Side-chain substitutions in a nanobody designed against alkyl hydroperoxide reductase

The target was alkyl hydroperoxide reductase from Bacteroidota.

Target sequence: MRTIKILLALAFFISNIDLNAQSLKIGDKAPELAYNSPKEEVLKLSSLKGKYVIIDFWASWCGPCRRENPNLVKTYNKFKKQKFENGSGLEVYSVSLDRKFSSWLKAMTDDKLFWEYHVSDLKGWQSDGASIYGVRSIPQTFVIDGEGIIVAKNLKGEELNAFLNSKIAK

Starting nanobody, numbered sequentially: EVQLVESGGGLVQAGGSLRLSCVASGIGANVNNMAWYRQPPGNERDWVATILVKWLFYADSVKGRFTVSRDNAKNTLYLQMNSLEPEDTATYYCWDLQNDIWGQGTLVTVSS

Predicted starting complex, target first:
Amino acid sequence: MRTIKILLALAFFISNIDLNAQSLKIGDKAPELAYNSPKEEVLKLSSLKGKYVIIDFWASWCGPCRRENPNLVKTYNKFKKQKFENGSGLEVYSVSLDRKFSSWLKAMTDDKLFWEYHVSDLKGWQSDGASIYGVRSIPQTFVIDGEGIIVAKNLKGEELNAFLNSKIAK
Amino acid sequence: EVQLVESGGGLVQAGGSLRLSCVASGIGANVNNMAWYRQPPGNERDWVATILVKWLFYADSVKGRFTVSRDNAKNTLYLQMNSLEPEDTATYYCWDLQNDIWGQGTLVTVSS
Repeated sequence: MRTIKILLALAFFISNIDLNAQSLKIGDKAPELAYNSPKEEVLKLSSLKGKYVIIDFWASWCGPCRRENPNLVKTYNKFKKQKFENGSGLEVYSVSLDRKFSSWLKAMTDDKLFWEYHVSDLKGWQSDGASIYGVRSIPQTFVIDGEGIIVAKNLKGEELNAFLNSKIAK
Repeated sequence: EVQLVESGGGLVQAGGSLRLSCVASGIGANVNNMAWYRQPPGNERDWVATILVKWLFYADSVKGRFTVSRDNAKNTLYLQMNSLEPEDTATYYCWDLQNDIWGQGTLVTVSS
């Protein structure tokens, strides 16, 4: 009787996690991401708590991603030291859907993506991070606040800048 | 304004070594986020190596043969090139990623 209740509780918890991870909404807590950097060191999304974070799903082979990268660089440089209502500073957490290590690194260099948090499990569309976040096309972005709450989805360029400006601490 | 000056290029036999330097100067100059590119004769510039934030990585074609280092006190980036092959013949450029500034290049010719 007690053993059956424990197993049911675990099954219910697992099912609920899968459902929530596939349908992320504004106001949800961002699921953890913990994947290898280029130096094969695990970088956790939760280590950025206290900062606004742009979570960016991209790849070297994604033409639209490559065209948007200059805008993301401008946004990062504009807001990286900015104080916000629910966080201080801005970071980018880039998740690459590349399969080849060298293609990933070359694109990071070519597009001048000079922030610290770059990760990939090198599984392309079988990326665990993409699955957890329900990412089925790229580019795709999420903005989380300093408490790790999703506050925006799929903003880019001027819309992203306007959103971040509206969150500046007053 | 930031300026980059490469040096150390020249003619070398296959199997030889060269050390390139890239000196950054001017107000705000640093070598924190830098890359080496090369342009073979008649071809596009191609990526060689990057120092990005805390990371250092290399193109597959040069990994194990080339080593990037830097001296932050001298604002100087280095490229040590060992086991050179004729296919390494190119003009080598350093690039300041933060300021979007390129050096003038230094020619490396590897003879067979």

All structures and binding outcomes reported here came from computational prediction rather than measurement.

1. F57R, in CDR2, made predicted binding much weaker. The phenylalanine had rested against target L105, whereas the arginine variant could not be placed reliably on the target. A charged side chain probably suited this hydrophobic helix surface poorly.

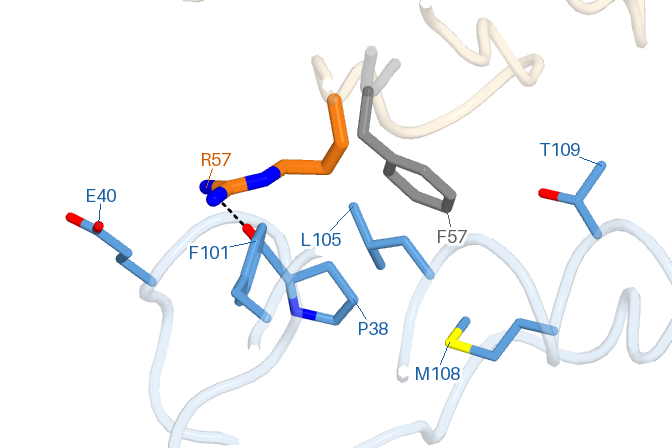
F57R near target F101, L105 and M108, with the old side chain gray, the new one orange and target residues blue. In every panel, a dashed line is a polar contact in that particular model; the text counts only contacts that most of the models share.

2. With L97F, in CDR3, predicted affinity fell sharply. The leucine had packed against target K112, and no dependable binding mode remained after its replacement. Both side chains are hydrophobic, so the ring's bulk or rigidity was the likelier difficulty.

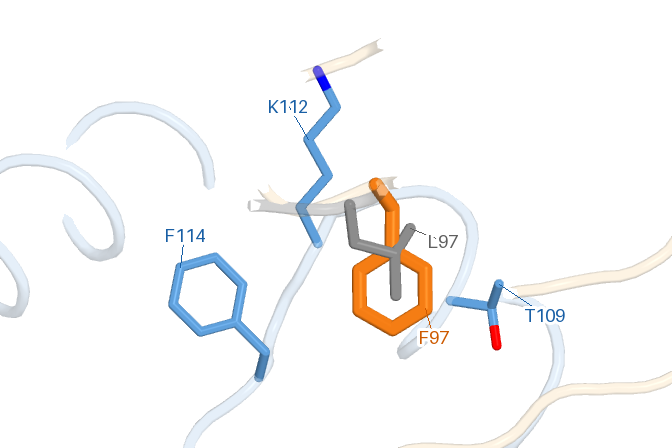
L97F beside target T109, K112 and F114.

3. L52F, in CDR2, gave a better predicted binder and became the baseline. The ring kept the leucine's contacts with target M108 and F114 and exchanged L113 for T109. Binder F57 also reached target K39, although framework Y37 lost its hydrogen bond to target D110. The larger side chain may have filled this hydrophobic patch more completely.

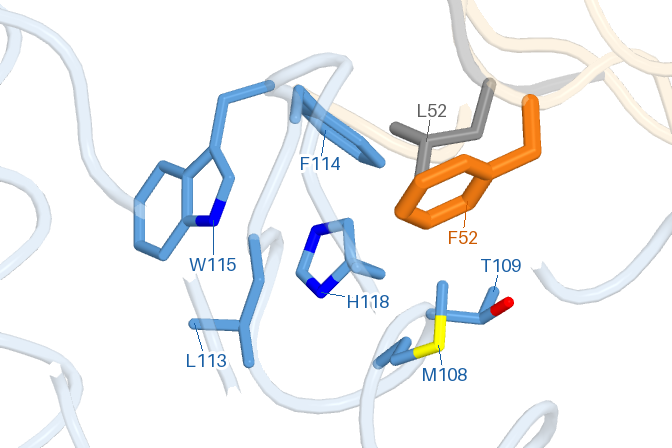
L52F among target M108, T109, L113 and F114.

4. Combining F57I, Q98L and D100F yielded a far poorer predicted binder, with no credible docking arrangement. In the baseline, F57 had lain against target P38, K39, F101 and L105, Q98 had touched target F114, and D100 had formed a salt bridge with target K112. Losing that charge pair may have contributed, but the substitutions could not be separated.

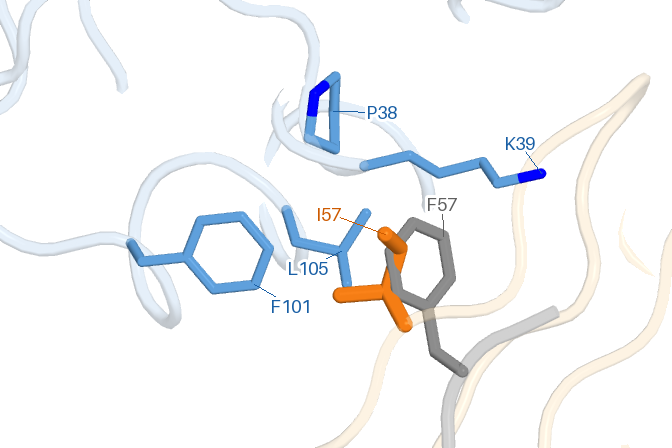
F57I near target P38, K39, F101 and L105.

5. Predicted binding was much weaker for N33Y, K54G and L97F together, and the complex could not be modelled confidently. The original side chains had contacted target F114, E116 and T109, respectively. L97F had already been damaging alone, so little could be inferred about the other substitutions.

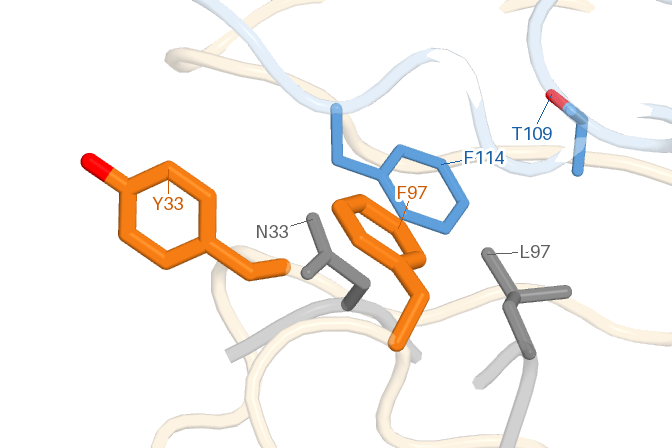
L97F and N33Y near target T109 and F114.

6. V53F, W55Y and Q98T lowered predicted affinity, and the nanobody shifted. F53 retained the valine's contacts with target F114 and W115. Y55 hydrogen-bonded to the backbone of target E116 but lacked the tryptophan's contact with H118, while T98 lost hold of target F114. The new hydrogen bond apparently did not compensate for the reduced packing.

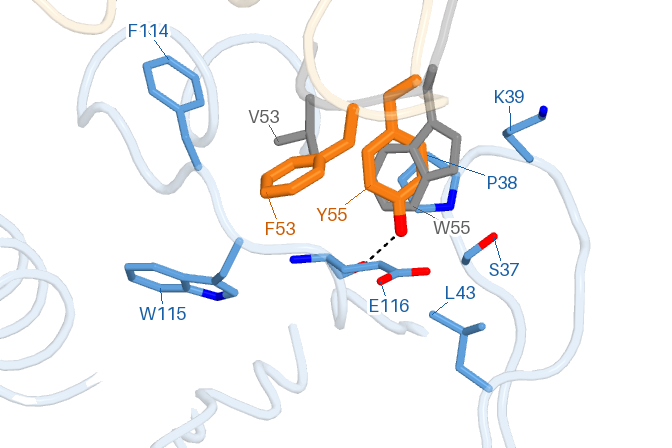
W55Y and V53F near target S37, P38, K39, F114, W115 and E116.

7. The variant carrying F52L and F57N was a much poorer predicted binder. No trustworthy pose replaced the one in which the rings had covered target M108, F114, F101 and L105. Because L52 had supported an interface in the starting design, the result implicated N57, a small polar residue facing a hydrophobic surface.

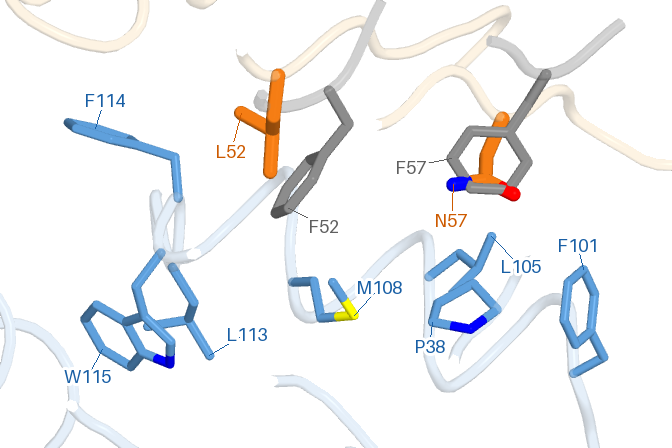
F52L and F57N near target F101, L105, M108 and F114.

8. Predicted affinity rose with V53L and K54R, and both entered the baseline. L53 extended the valine's packing on target F114 and W115 to E116. Whereas K54 had leaned on target E116, R54 formed a salt bridge with E41, and binder F52 additionally met target H118. Longer reach at either substituted position could have explained the gain.

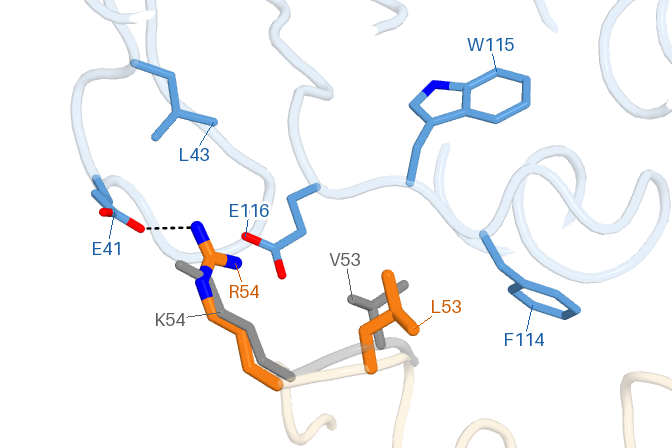
V53L and K54R beside target E41, F114, W115 and E116.

9. W55D, L56A and A59N made predicted binding weaker. The tryptophan had spanned target S37, P38, K39 and H118, but the aspartate engaged only K39, through a salt bridge. As the nanobody moved, the backbone hydrogen bond from position 56 to target K39 and the salt bridge from R54 to target E41 disappeared. N59 only grazed target S102.

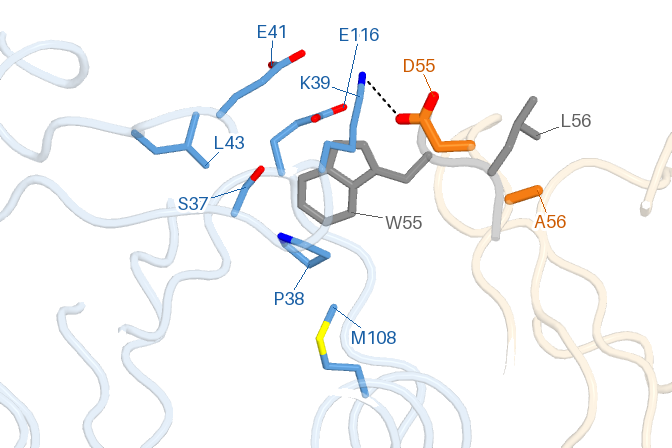
W55D and L56A near target S37, P38, K39 and E41.

10. Pairing W55D with Y58R also produced a poorer predicted binder. R58 brushed target F101, where the tyrosine had made no lasting contact. The pose shifted again, and the same hydrogen bond and salt bridge were lost even with L56 intact. This pointed to the shared W55D: a charge pair with target K39 seemed a poor substitute for a broad aromatic surface.

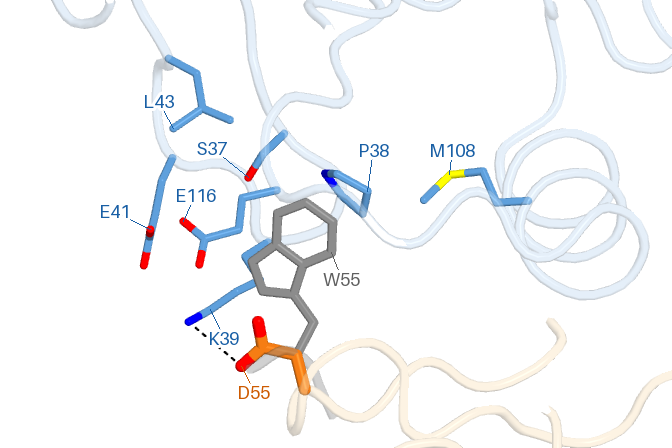
W55D near target S37, P38, K39 and E41.

11. Predicted affinity dropped steeply with Y58R, L97I and Q98L, leaving no reliable pose. Y58 had made no stable contact, but L97 had packed on target T109, and Q98 had touched target F114 while hydrogen-bonding through its backbone to K112. Disturbance of CDR3 was a plausible, though unisolated, cause.

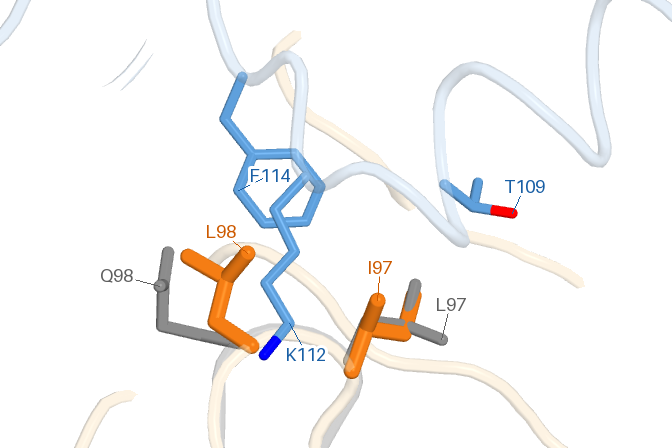
L97I and Q98L, overlaid on the baseline pose, near target T109, K112 and F114.

12. V31L, F57L and A59N strengthened predicted binding and were carried forward together. Position 31, in CDR1, made no persistent contact before or after. L57 kept only target L105 among the ring's partners, while N59 supplied a hydrogen bond to target S102 that alanine had lacked. In the framework, W47 gained packing on target S102 and L105, and Y37 regained its bond to target D110. The smaller leucine may have let the nanobody settle against the helix, although similar framework gains had not rescued the W55D variants.

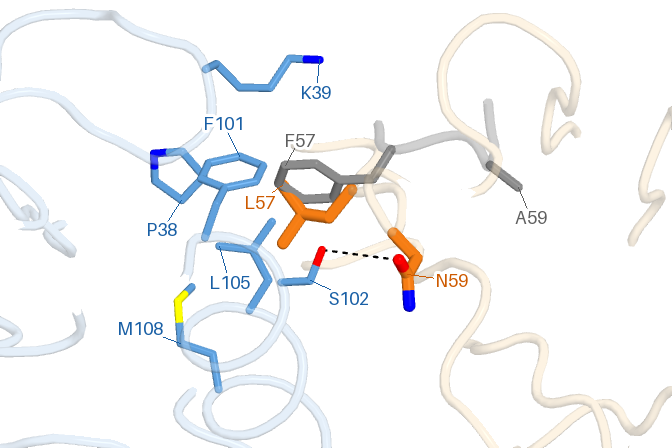
F57L and A59N near target F101, S102 and L105.

13. Reverting through L53V and R54K left predicted binding far weaker. V53 still touched target F114, W115 and E116. However, R54 had by then bridged to both target E41 and E116, whereas K54 scarcely reached E116. This suggested that arginine's length and broad guanidinium group mattered beyond its charge, though a contribution from position 53 remained possible.

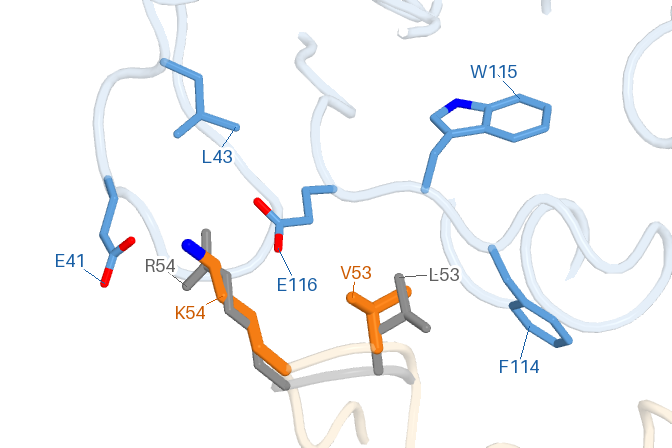
L53V and R54K beside target E41, F114, W115 and E116.

14. N33D and A35M, both in CDR1, gave a much poorer predicted binder whose placement was uncertain. N33 had packed on target F114, and A35 had just reached target T109. Either a charge beside the aromatic ring or crowding by methionine could have been responsible.

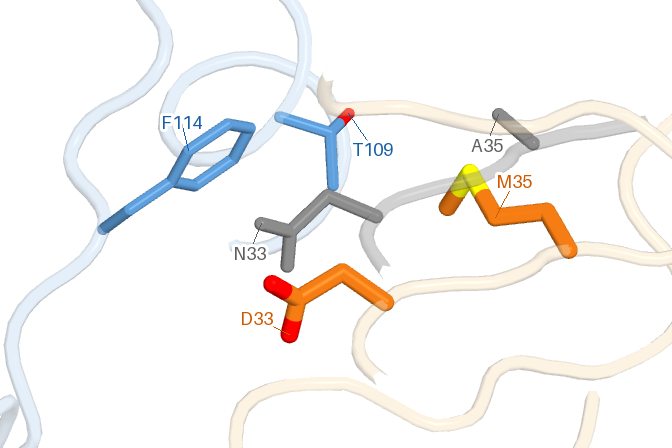
A35M and N33D near target T109 and F114.

15. With L53G and Y58A, predicted affinity fell greatly. Glycine gave up the leucine's packing on target F114, W115 and E116, and binder W55 lost target P38 and H118 while gaining E116. Position 58 kept its marginal contacts with target F101 and L105, making the missing leucine, and perhaps a looser loop, the likelier explanation.

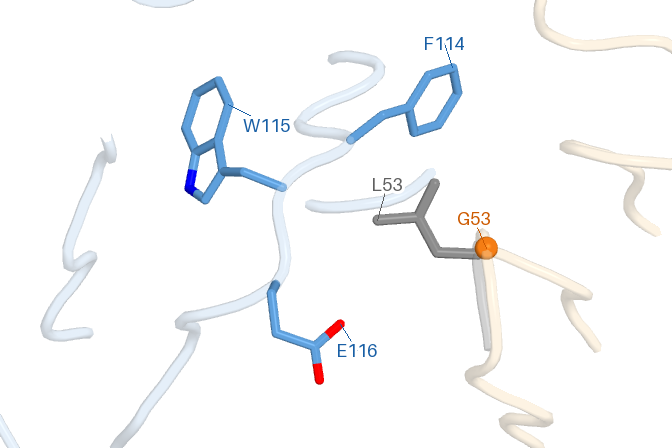
L53G beside target F114, W115 and E116.

16. Predicted binding was far weaker after F52M, L53T and Y58F. Of the ring's partners, target M108, L113, F114 and H118, methionine retained only F114. T53 kept just a faint contact with target E116, and F58 lost the tyrosine's light touch on the helix. The thinner hydrophobic coverage was consistent with the decline, but no single substitution could be blamed.

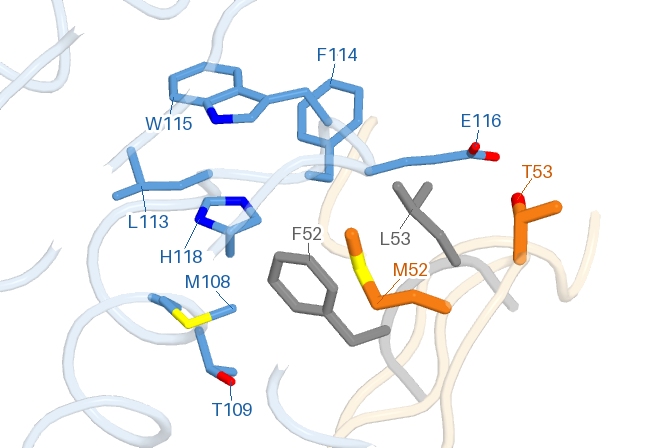
F52M and L53T near target M108, L113, F114, W115, E116 and H118.

17. L53T with L97V was a far poorer predicted binder. T53 packed on target E116 but no longer on F114 or W115. V97 stayed against target K112 and F114, yet lost T109 and the backbone hydrogen bond to K112. Both shorter, beta-branched residues seemed to cover the target less well than leucine.

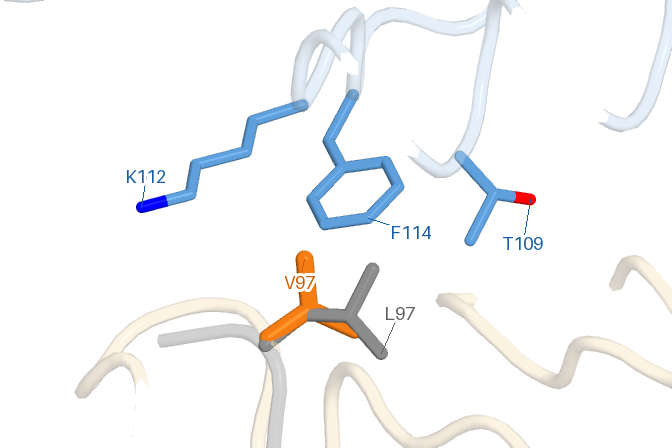
L97V near target T109, K112 and F114.

The best design overall was variant 12, which carried V31L, L52F, V53L, K54R, F57L and A59N. Its predicted binding was far stronger than that of the starting nanobody, and its interface was modelled with confidence.

Final sequence: EVQLVESGGGLVQAGGSLRLSCVASGIGANLNNMAWYRQPPGNERDWVATIFLRWLLYNDSVKGRFTVSRDNAKNTLYLQMNSLEPEDTATYYCWDLQNDIWGQGTLVTVSS

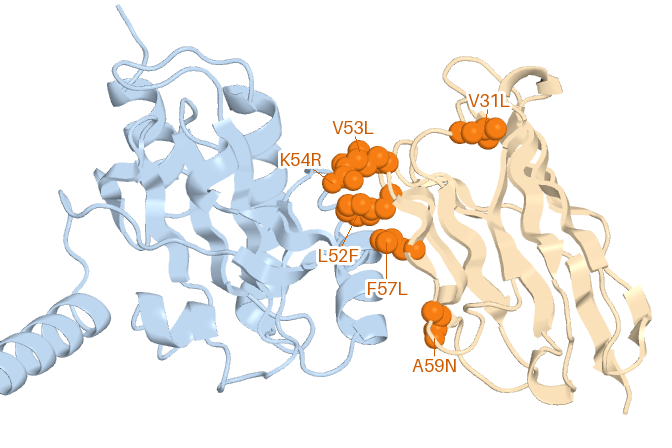
The final complex, with the target pale blue, the nanobody pale orange and the substituted side chains as orange spheres.

The predictions favored a binder whose CDR2 carried much of the interface through large side chains: phenylalanine at 52 against target M108, L113, F114 and H118; leucine at 53 against target F114 and W115; arginine at 54 between target E41 and E116; and tryptophan at 55 over target S37, P38 and K39. Along the target helix, they favored a hydrophobic residue at binder position 57 facing L105, with leucine and a hydrogen-bonding N59 forming the best combination tested. Framework Y37 and W47, CDR2 T50, and CDR3 W95, L97 and D100 completed the hold on the helix and target K112.

The clearest substitutions to avoid were arginine or asparagine at binder position 57 and phenylalanine at 97. On evidence from combined substitutions, the predictions also disfavored glycine or threonine at 53, aspartate at 55, shorter or beta-branched residues at 97, and added charge or bulk at 33 and 35.